Designing a minibinder against a DUF4124 domain-containing protein

The target, from Undibacterium: MKVHSLLSHSLALSLLFALPPLSAQADIMRCEKNGQVIYQHDACPKGTNSLGQLKPLPAPSEKQKKEARRHADQDKKQADQMRGQRLKREEKSEREAKRAIASSEKARVLCDKAKLRVKWAEEDARGAGPKQENKARQKLRREKEKAELSCKNSR

The starting binder, 63 residues long: MTEEEKKLEKAQKLFFKYIKKAQKMKDPKLKKLAIKSLEYLFEGGSAELFEEALKEIEEAEES

Structure prediction before any mutation:
Amino acid sequence: MKVHSLLSHSLALSLLFALPPLSAQADIMRCEKNGQVIYQHDACPKGTNSLGQLKPLPAPSEKQKKEARRHADQDKKQADQMRGQRLKREEKSEREAKRAIASSEKARVLCDKAKLRVKWAEEDARGAGPKQENKARQKLRREKEKAELSCKNSR
Amino acid sequence: MTEEEKKLEKAQKLFFKYIKKAQKMKDPKLKKLAIKSLEYLFEGGSAELFEEALKEIEEAEES
């Protein structure tokens, strides 16, 4: 009977393709979407790009472990160098910020002092008698000019 | 389950834990180095090497 032979082969072939045996539980898929990488066990979803997979060595030799340790040491050295460069940039930026704050504070103090001298010169001009009035007004005008200059950079 | 399979399972769990941390790093150059180091060490299959590299990466991130 020809039919029973065909059925036996069809069942065997169907069962052979049912499992994803090449995915050894330890493999990790790398999937990209919109420039972001996602790591997962399963195959990449539709709408993502496969970047391949990470396959661990099941039993790394002592030579392989030594090489990985050396690579990790090189990565640490590179990270330390990058950290040092960042610290230097941050220190420079901090020093520059401190100088700008100090300069601004100094300018503000100079402006405040000049405004106070104008205030005193105004009081003197109001109190001056006829003989002193022109001198007091001239001093007031000069103090106003000084204050205008001193306060130019503190606004 | 063999001893090697237990080590690989541990390595995979450590990889997922720390790759999420590396992807959150703010410095793009350190982030790239951390991710590359994790991928390289995962393919070496040693959980101890993962822990050593991650400690060093975390120290670099904090600075």
């Amino acid at each position: 009977m020809k039919v029973h032979s065909l059925l036996s082969h069809s069942l065997a072939l169907s069962l052979l393709f049912a499992l994803p045996p090449l995915s050894a539980q330890a493999d990790i898929m790398r999937c990209e979407k919109n420039g972001q990488v996602i790591y997962q066990h399963d195959a990449c979803p539709k709408g993502t790009n496969s970047l391949g997979q990470l396959k661990p060595l099941p039993a790394p030799s002592e030579k392989q472990k030594k090489e990985a340790r050396r690579h990790a040491d090189q990565d640490k050295k590179q990270a330390d160098q990058m950290r040092g460069q960042r610290l230097k940039r941050e220190e420079k930026s901090e020093r520059e910020a401190k100088r700008a704050i100090a300069s601004s504070e100094k300018a503000r103090v100079l402006c405040d002092k000049a405004k106070l001298r104008v205030k005193w010169a105004e009081e003197d001009a109001r109190g001056a008698g006829p003989k002193q009035e022109n001198k007091a007004r001239q001093k007031l005008r000069r103090e106003k000019e000084k204050a205008e200059l001193s306060c130019k950079n503190s606004r | 389950m063999t001893e090697e399979e237990k080590k690989l399972e541990k390595a995979q769990k450590l990889f997922f834990k720390y790759i999420k941390k590396a992807q959150k790093m703010k410095d793009p150059k350190l982030k790239k180095l951390a991710i590359k180091s994790l991928e390289y060490l995962f393919e070496g299959g040693s959980a101890e090497l993962f822990e050593e590299a991650l400690k060093e990466i975390e120290e670099a991130e904090e600075s």

The site has two parts. One is built from strands and loops, including target I28, Y39 and L54, and meets the binder's first helix and the end of its second. The other is a helical stretch, roughly target E67 to R86, which faces the binder's second and third helices.

All structures here are computed, as is every verdict on whether a swap strengthens, weakens or preserves binding; nothing is measured. Each step modifies the parent sequence, the best design up to that point. Residues belong to the binder unless marked as the target's.

Step 1. Problem: Hypothetically, would I19F make this binder worse or better at binding the target? Solution: Much worse, by prediction. I19, in the first helix, rests against target Y39, but with phenylalanine the complex cannot be modelled reliably. The rigid ring may be too large for this space.

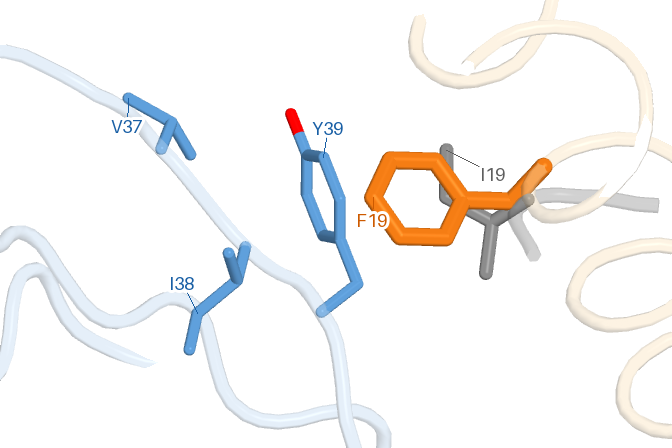
I19F near target V37, I38 and Y39, with the old side chain gray, the new one orange and target residues blue. In every panel, a dashed line is a polar contact in that particular model; the discussion ignores those that don't recur across predictions.

Step 2. Problem: How does G45D compare with the parent sequence? Solution: It probably underperforms by a wide margin. G45, in the loop after the second helix, only grazes target P60, and the variant has no dependable placement. The turn may need glycine's flexibility or lack room for a charged group.

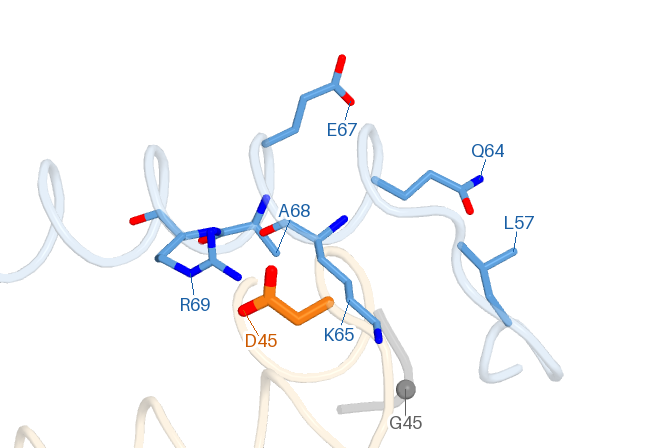
G45D overlaid on the parent pose, near target L57, Q64 and A68.

Step 3. Problem: True or false: D27Y would boost affinity for the target. Solution: False; predicted affinity falls sharply. Loop residue D27 forms a salt bridge with target R86, which neutral tyrosine cannot do. That may be the cause, though the variant's position is too uncertain to tell.

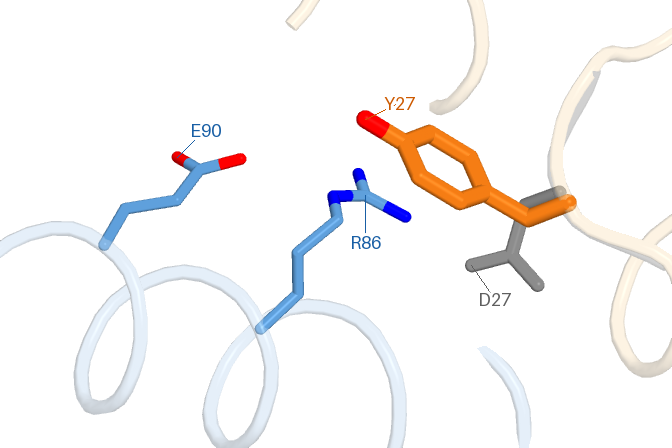
D27Y overlaid on the parent pose, near target R86 and E90.

Step 4. Problem: Does pairing I19L with Q23F improve binding, or is it a liability? Solution: It is a large predicted liability. Both first-helix residues touch target Y39, and Q23 hydrogen-bonds to the backbone of target V37. Phenylalanine cannot supply that bond, and leucine reshapes position 19. No clear binding mode emerges, and either swap could be responsible.

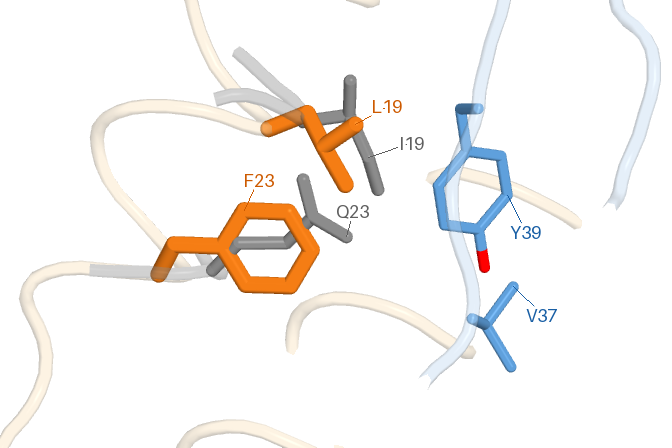
Q23F and I19L near target V37 and Y39.

Step 5. Problem: Would L8I with L33M make binding worse or better? Solution: Worse, the prediction says. In the first helix, I8 keeps leucine's contact with target P56 and adds target P58. In the second, M33 still lies against target D75, Q78 and A79 and also reaches target M82. These broader contacts do not explain the decline.

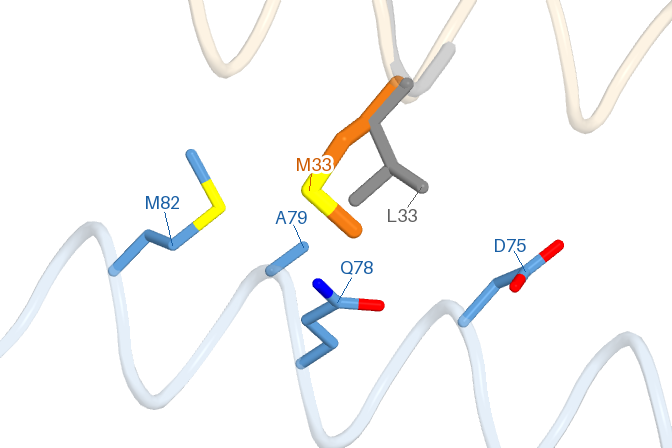
L33M beside target D75, Q78, A79 and M82.

Step 6. Problem: How does L8A with G44A measure up to the parent sequence? Solution: It probably outperforms it by far, and becomes the new parent. A8 all but gives up leucine's contact with target P56. At the end of the second helix, G44 skims target L57 and P60, while A44 skims target P60, Q64, K65 and A68. Nearby, Q12 moves its hydrogen bond from the backbone of target A26 to that of target L54. Alanine may steady the helices or let the binder settle differently, but neither swap can be credited alone.

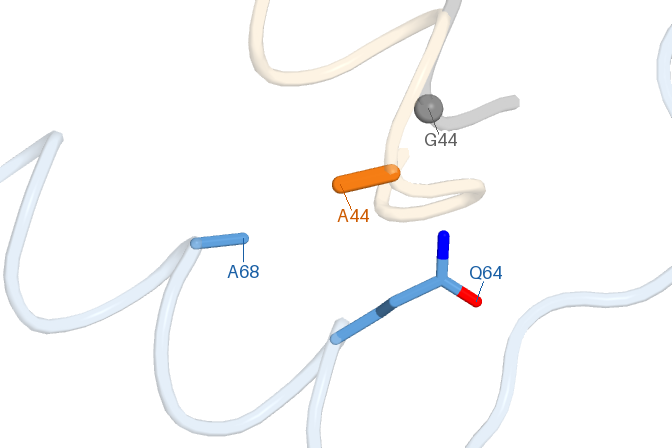
G44A near target Q64 and A68.

Step 7. Problem: True or false: E56H would raise affinity. Solution: False; predicted affinity stays about level. Both side chains lean on target K76 from the third helix, and L49 gains a contact with target A68. The negative charge seems dispensable here. The parent keeps E56.

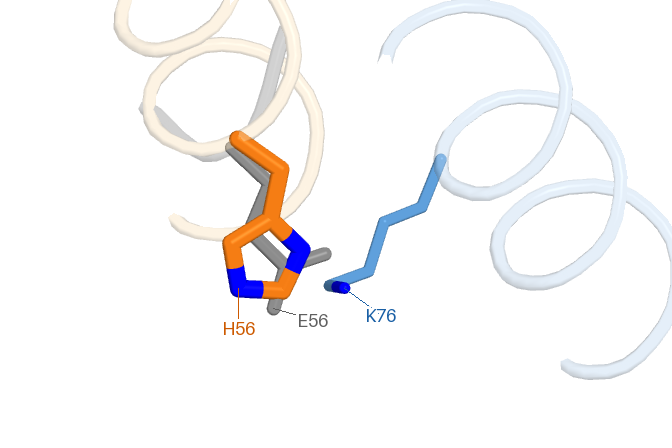
E56H beside target K76.

Step 8. Problem: Do Q23V and E52Q together help binding or hinder it? Solution: They are predicted to hinder it badly. In this parent, Q23 touches target I38 and hydrogen-bonds to the backbone of target Y39, while E52, in the third helix, forms a salt bridge with target R69. The swaps remove both a polar group and a charge, so either could account for the poorly defined complex.

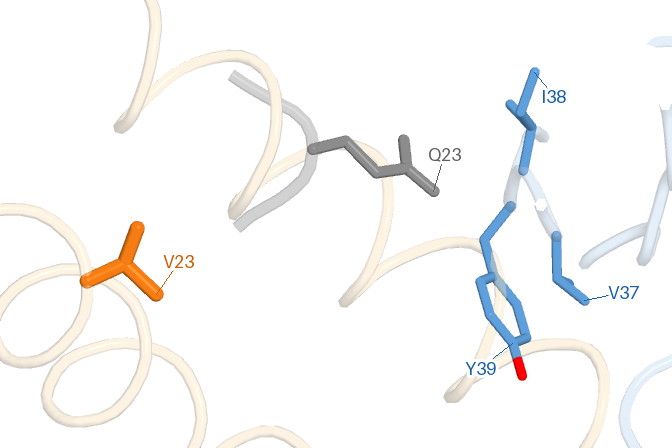
Q23V overlaid on the parent pose, near target V37, I38 and Y39.

Step 9. Problem: Hypothetically, would E39M with A60Y weaken or strengthen binding? Solution: Weaken it greatly, in the model, which finds no trustworthy fit. E39, in the second helix, touches and hydrogen-bonds to target Y39, and methionine is a poor hydrogen-bond partner. A60, in the third, sits against target A79, where tyrosine might be cramped. The two effects cannot be separated.

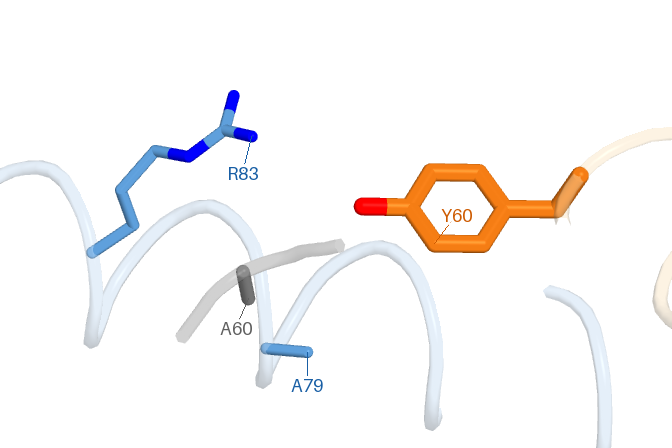
A60Y overlaid on the parent pose, near target A79 and R83.

Step 10. Problem: How does Q12M with K31Y fare against the parent sequence? Solution: It probably does far worse. Q12 touches target I28 and bonds to the backbone of target L54, whereas K31, in the second helix, only brushes target Q36. The variant cannot be placed with any certainty, and these contacts do not reveal which swap is at fault.

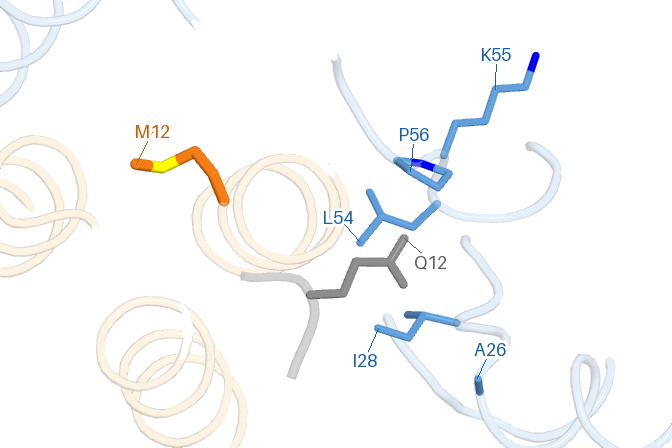
Q12M overlaid on the parent pose, near target I28, L54 and P56.

Step 11. Problem: True or false: L30Y with E52N would boost affinity. Solution: False; computed affinity drops steeply, and the arrangement becomes uncertain. L30, in the second helix, nestles against target A79 and M82, a nonpolar patch that tyrosine may overfill. Asparagine also lacks the charge that pairs E52 with target R69, so both swaps are suspects.

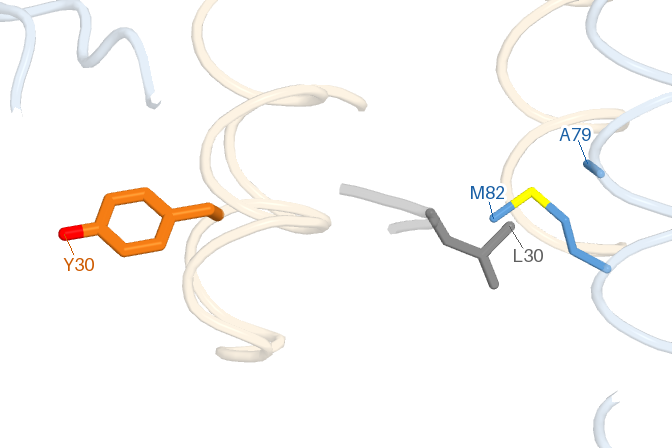
L30Y overlaid on the parent pose, near target A79 and M82.

Step 12. Problem: Does S37N improve binding, or is it a liability? Solution: It is a major predicted liability. S37, in the second helix, hydrogen-bonds to target D75. Asparagine keeps that bond and adds one to target H71, but Q12 and Q23 lose their bonds to the backbones of target L54 and Y39 and find other contacts. Perhaps the larger side chain nudges the whole binder out of its preferred position.

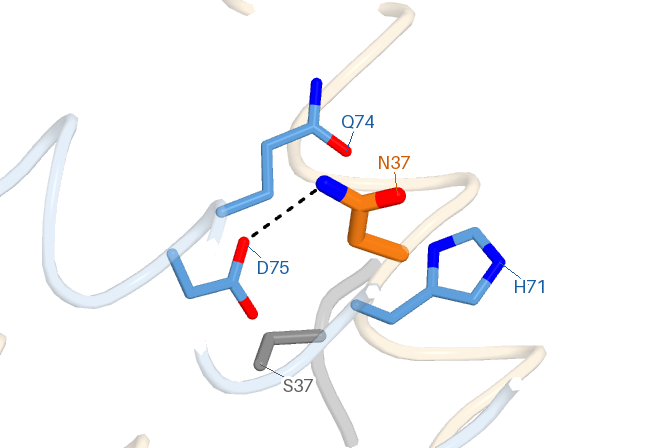
S37N near target H71, Q74 and D75.

Step 13. Problem: Would F15A leave the binder worse or better at binding? Solution: Far worse, by prediction. F15, in the first helix, covers target Y39 and L54, and with alanine no convincing complex forms in the model. Removing the ring probably leaves a hole in the hydrophobic interface.

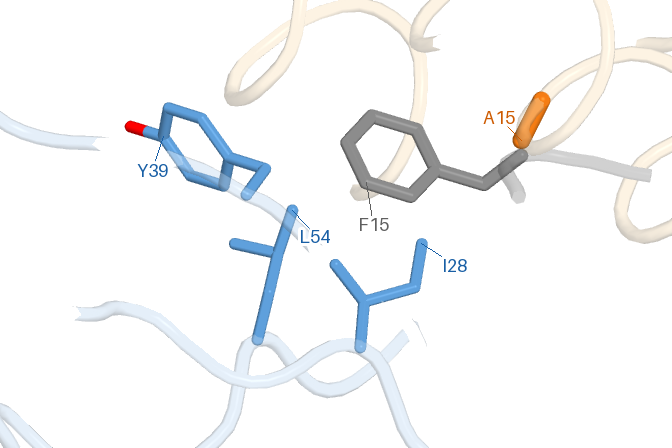
F15A near target I28, Y39 and L54.

Step 14. Problem: How does S37H compare with the parent sequence? Solution: It probably falls far short. Serine bonds to target D75, while the histidine variant has no reliable placement. As with asparagine, hydrogen-bonding ability is not enough, suggesting that this position needs a small side chain.

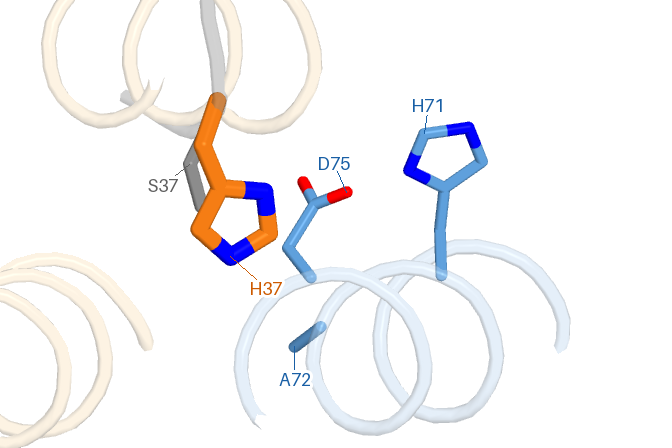
S37H near target H71, A72 and D75.

Step 15. Problem: True or false: F16L with L33A would increase affinity. Solution: False; expected affinity plunges. F16, in the first helix, spans target I28, Y39, Q40 and H41, and L33 lies along target D75, Q78 and A79. Both swaps remove hydrophobic surface, which may be why the binder no longer settles clearly, though their shares are unknown.

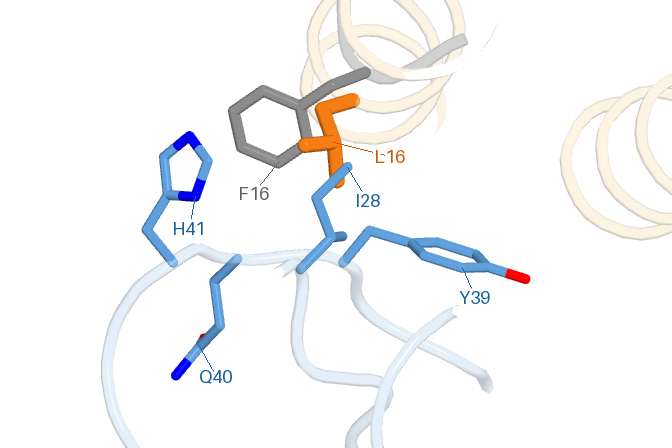
F16L overlaid on the parent pose, near target I28, Y39, Q40 and H41.

Step 16. Problem: Is Q12A an asset for binding or a liability? Solution: It improves predicted binding and is carried into the new parent. Alanine keeps the contact with target I28 but cannot make glutamine's bond to the backbone of target L54. F15 now reaches target I28, E39 touches target R30, and Q23 bonds to the backbone of target V37 instead of target Y39. A small nonpolar residue may fit this hydrophobic patch better than a long one.

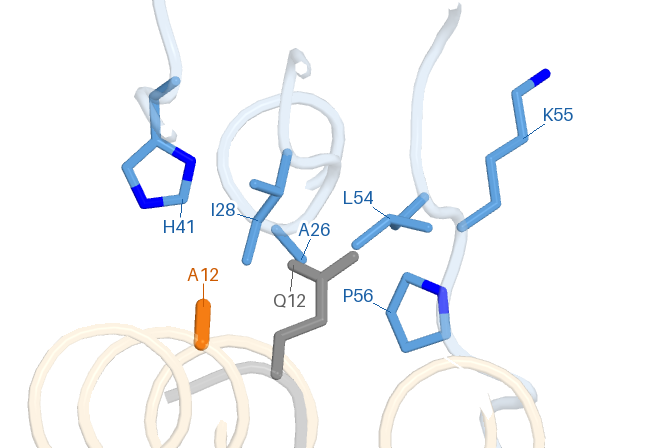
Q12A near target A26, I28, H41 and L54.

Step 17. Problem: Hypothetically, would A44L make binding worse or better? Solution: Worse, as modelled. A44 lightly touches target L57, P60 and A68, whereas leucine presses against target A68. Despite gains elsewhere, including a salt bridge from D27 to target R86, E43 loses its hydrogen bond to the backbone of target K55. The extra bulk may lever this helix end away.

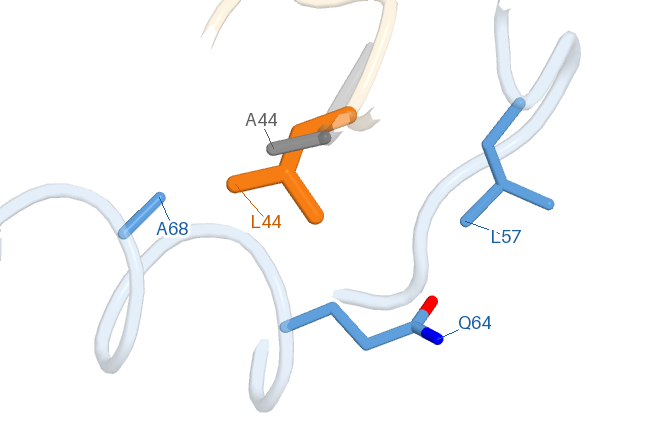
A44L near target L57, Q64 and A68.

Step 18. Problem: How does L30M stand against the parent sequence? Solution: It probably underperforms heavily. L30 fits against target A79 and M82, but the methionine variant cannot be positioned reliably. Since both residues are hydrophobic, leucine's compact, branched shape may be what matters.

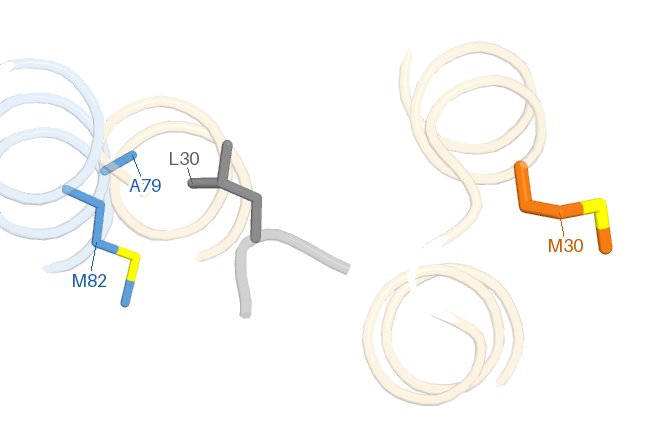
L30M overlaid on the parent pose, near target A79 and M82.

Step 19. Problem: True or false: A44I would boost affinity. Solution: False; predicted affinity goes down. Isoleucine replaces alanine's light touches with firm contacts on target Q64 and A68, but L41 loses target A68 and E43 again loses its bond to target K55. As with leucine, crowding is a plausible cause.

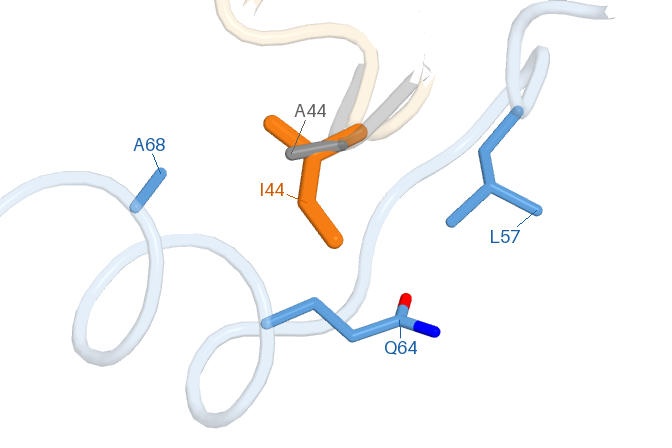
A44I near target L57, Q64 and A68.

The best design overall carries L8A, Q12A and G44A. Its interface is modelled with confidence, and it is predicted to bind far better than the starting binder.

The final sequence: MTEEEKKAEKAAKLFFKYIKKAQKMKDPKLKKLAIKSLEYLFEAGSAELFEEALKEIEEAEES

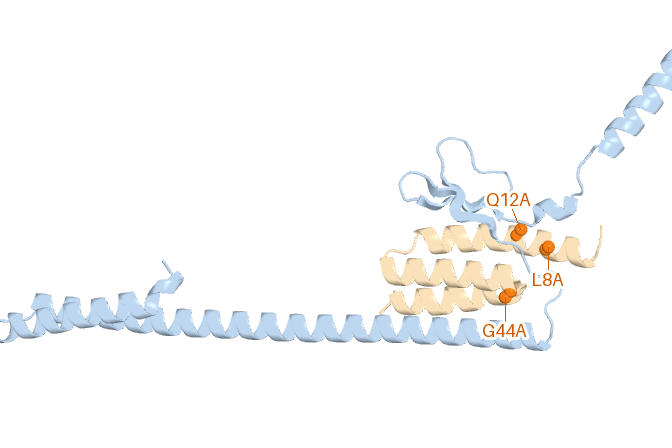
The final complex, with the target pale blue, the binder pale orange and the side chains that differ from the start as orange spheres.

What does this target want? On its strands, the predictions favor a hydrophobic cluster over target I28, Y39 and L54: an aromatic ring at binder position 15, isoleucine rather than phenylalanine at 19, and alanine at 12. F16 and F42 complete the cluster, though neither is tested alone. Along the target helix, they favor leucine at 30 and a small hydrogen-bonding serine at 37, with L33, Y40, L41 and L49 providing further contact.

Among polar residues, the predictions favor keeping aspartate at 27. Q23, E39 and E52 also appear useful, against the backbone of target V37, target R30 and Y39, and target R69 respectively, but are changed only in pairs. Position 56 tolerates histidine.

Where the second helix ends, the predictions favor staying small, with alanine at 44, glycine at 45 and E43 bonded to the target backbone. Alanine at 8 belongs to the favored design, but its separate effect is unknown. Avoid adding bulk at 19, 37 or 44, changing the shape of L30 or removing the ring of F15, and do not assume that an extra contact means stronger predicted binding.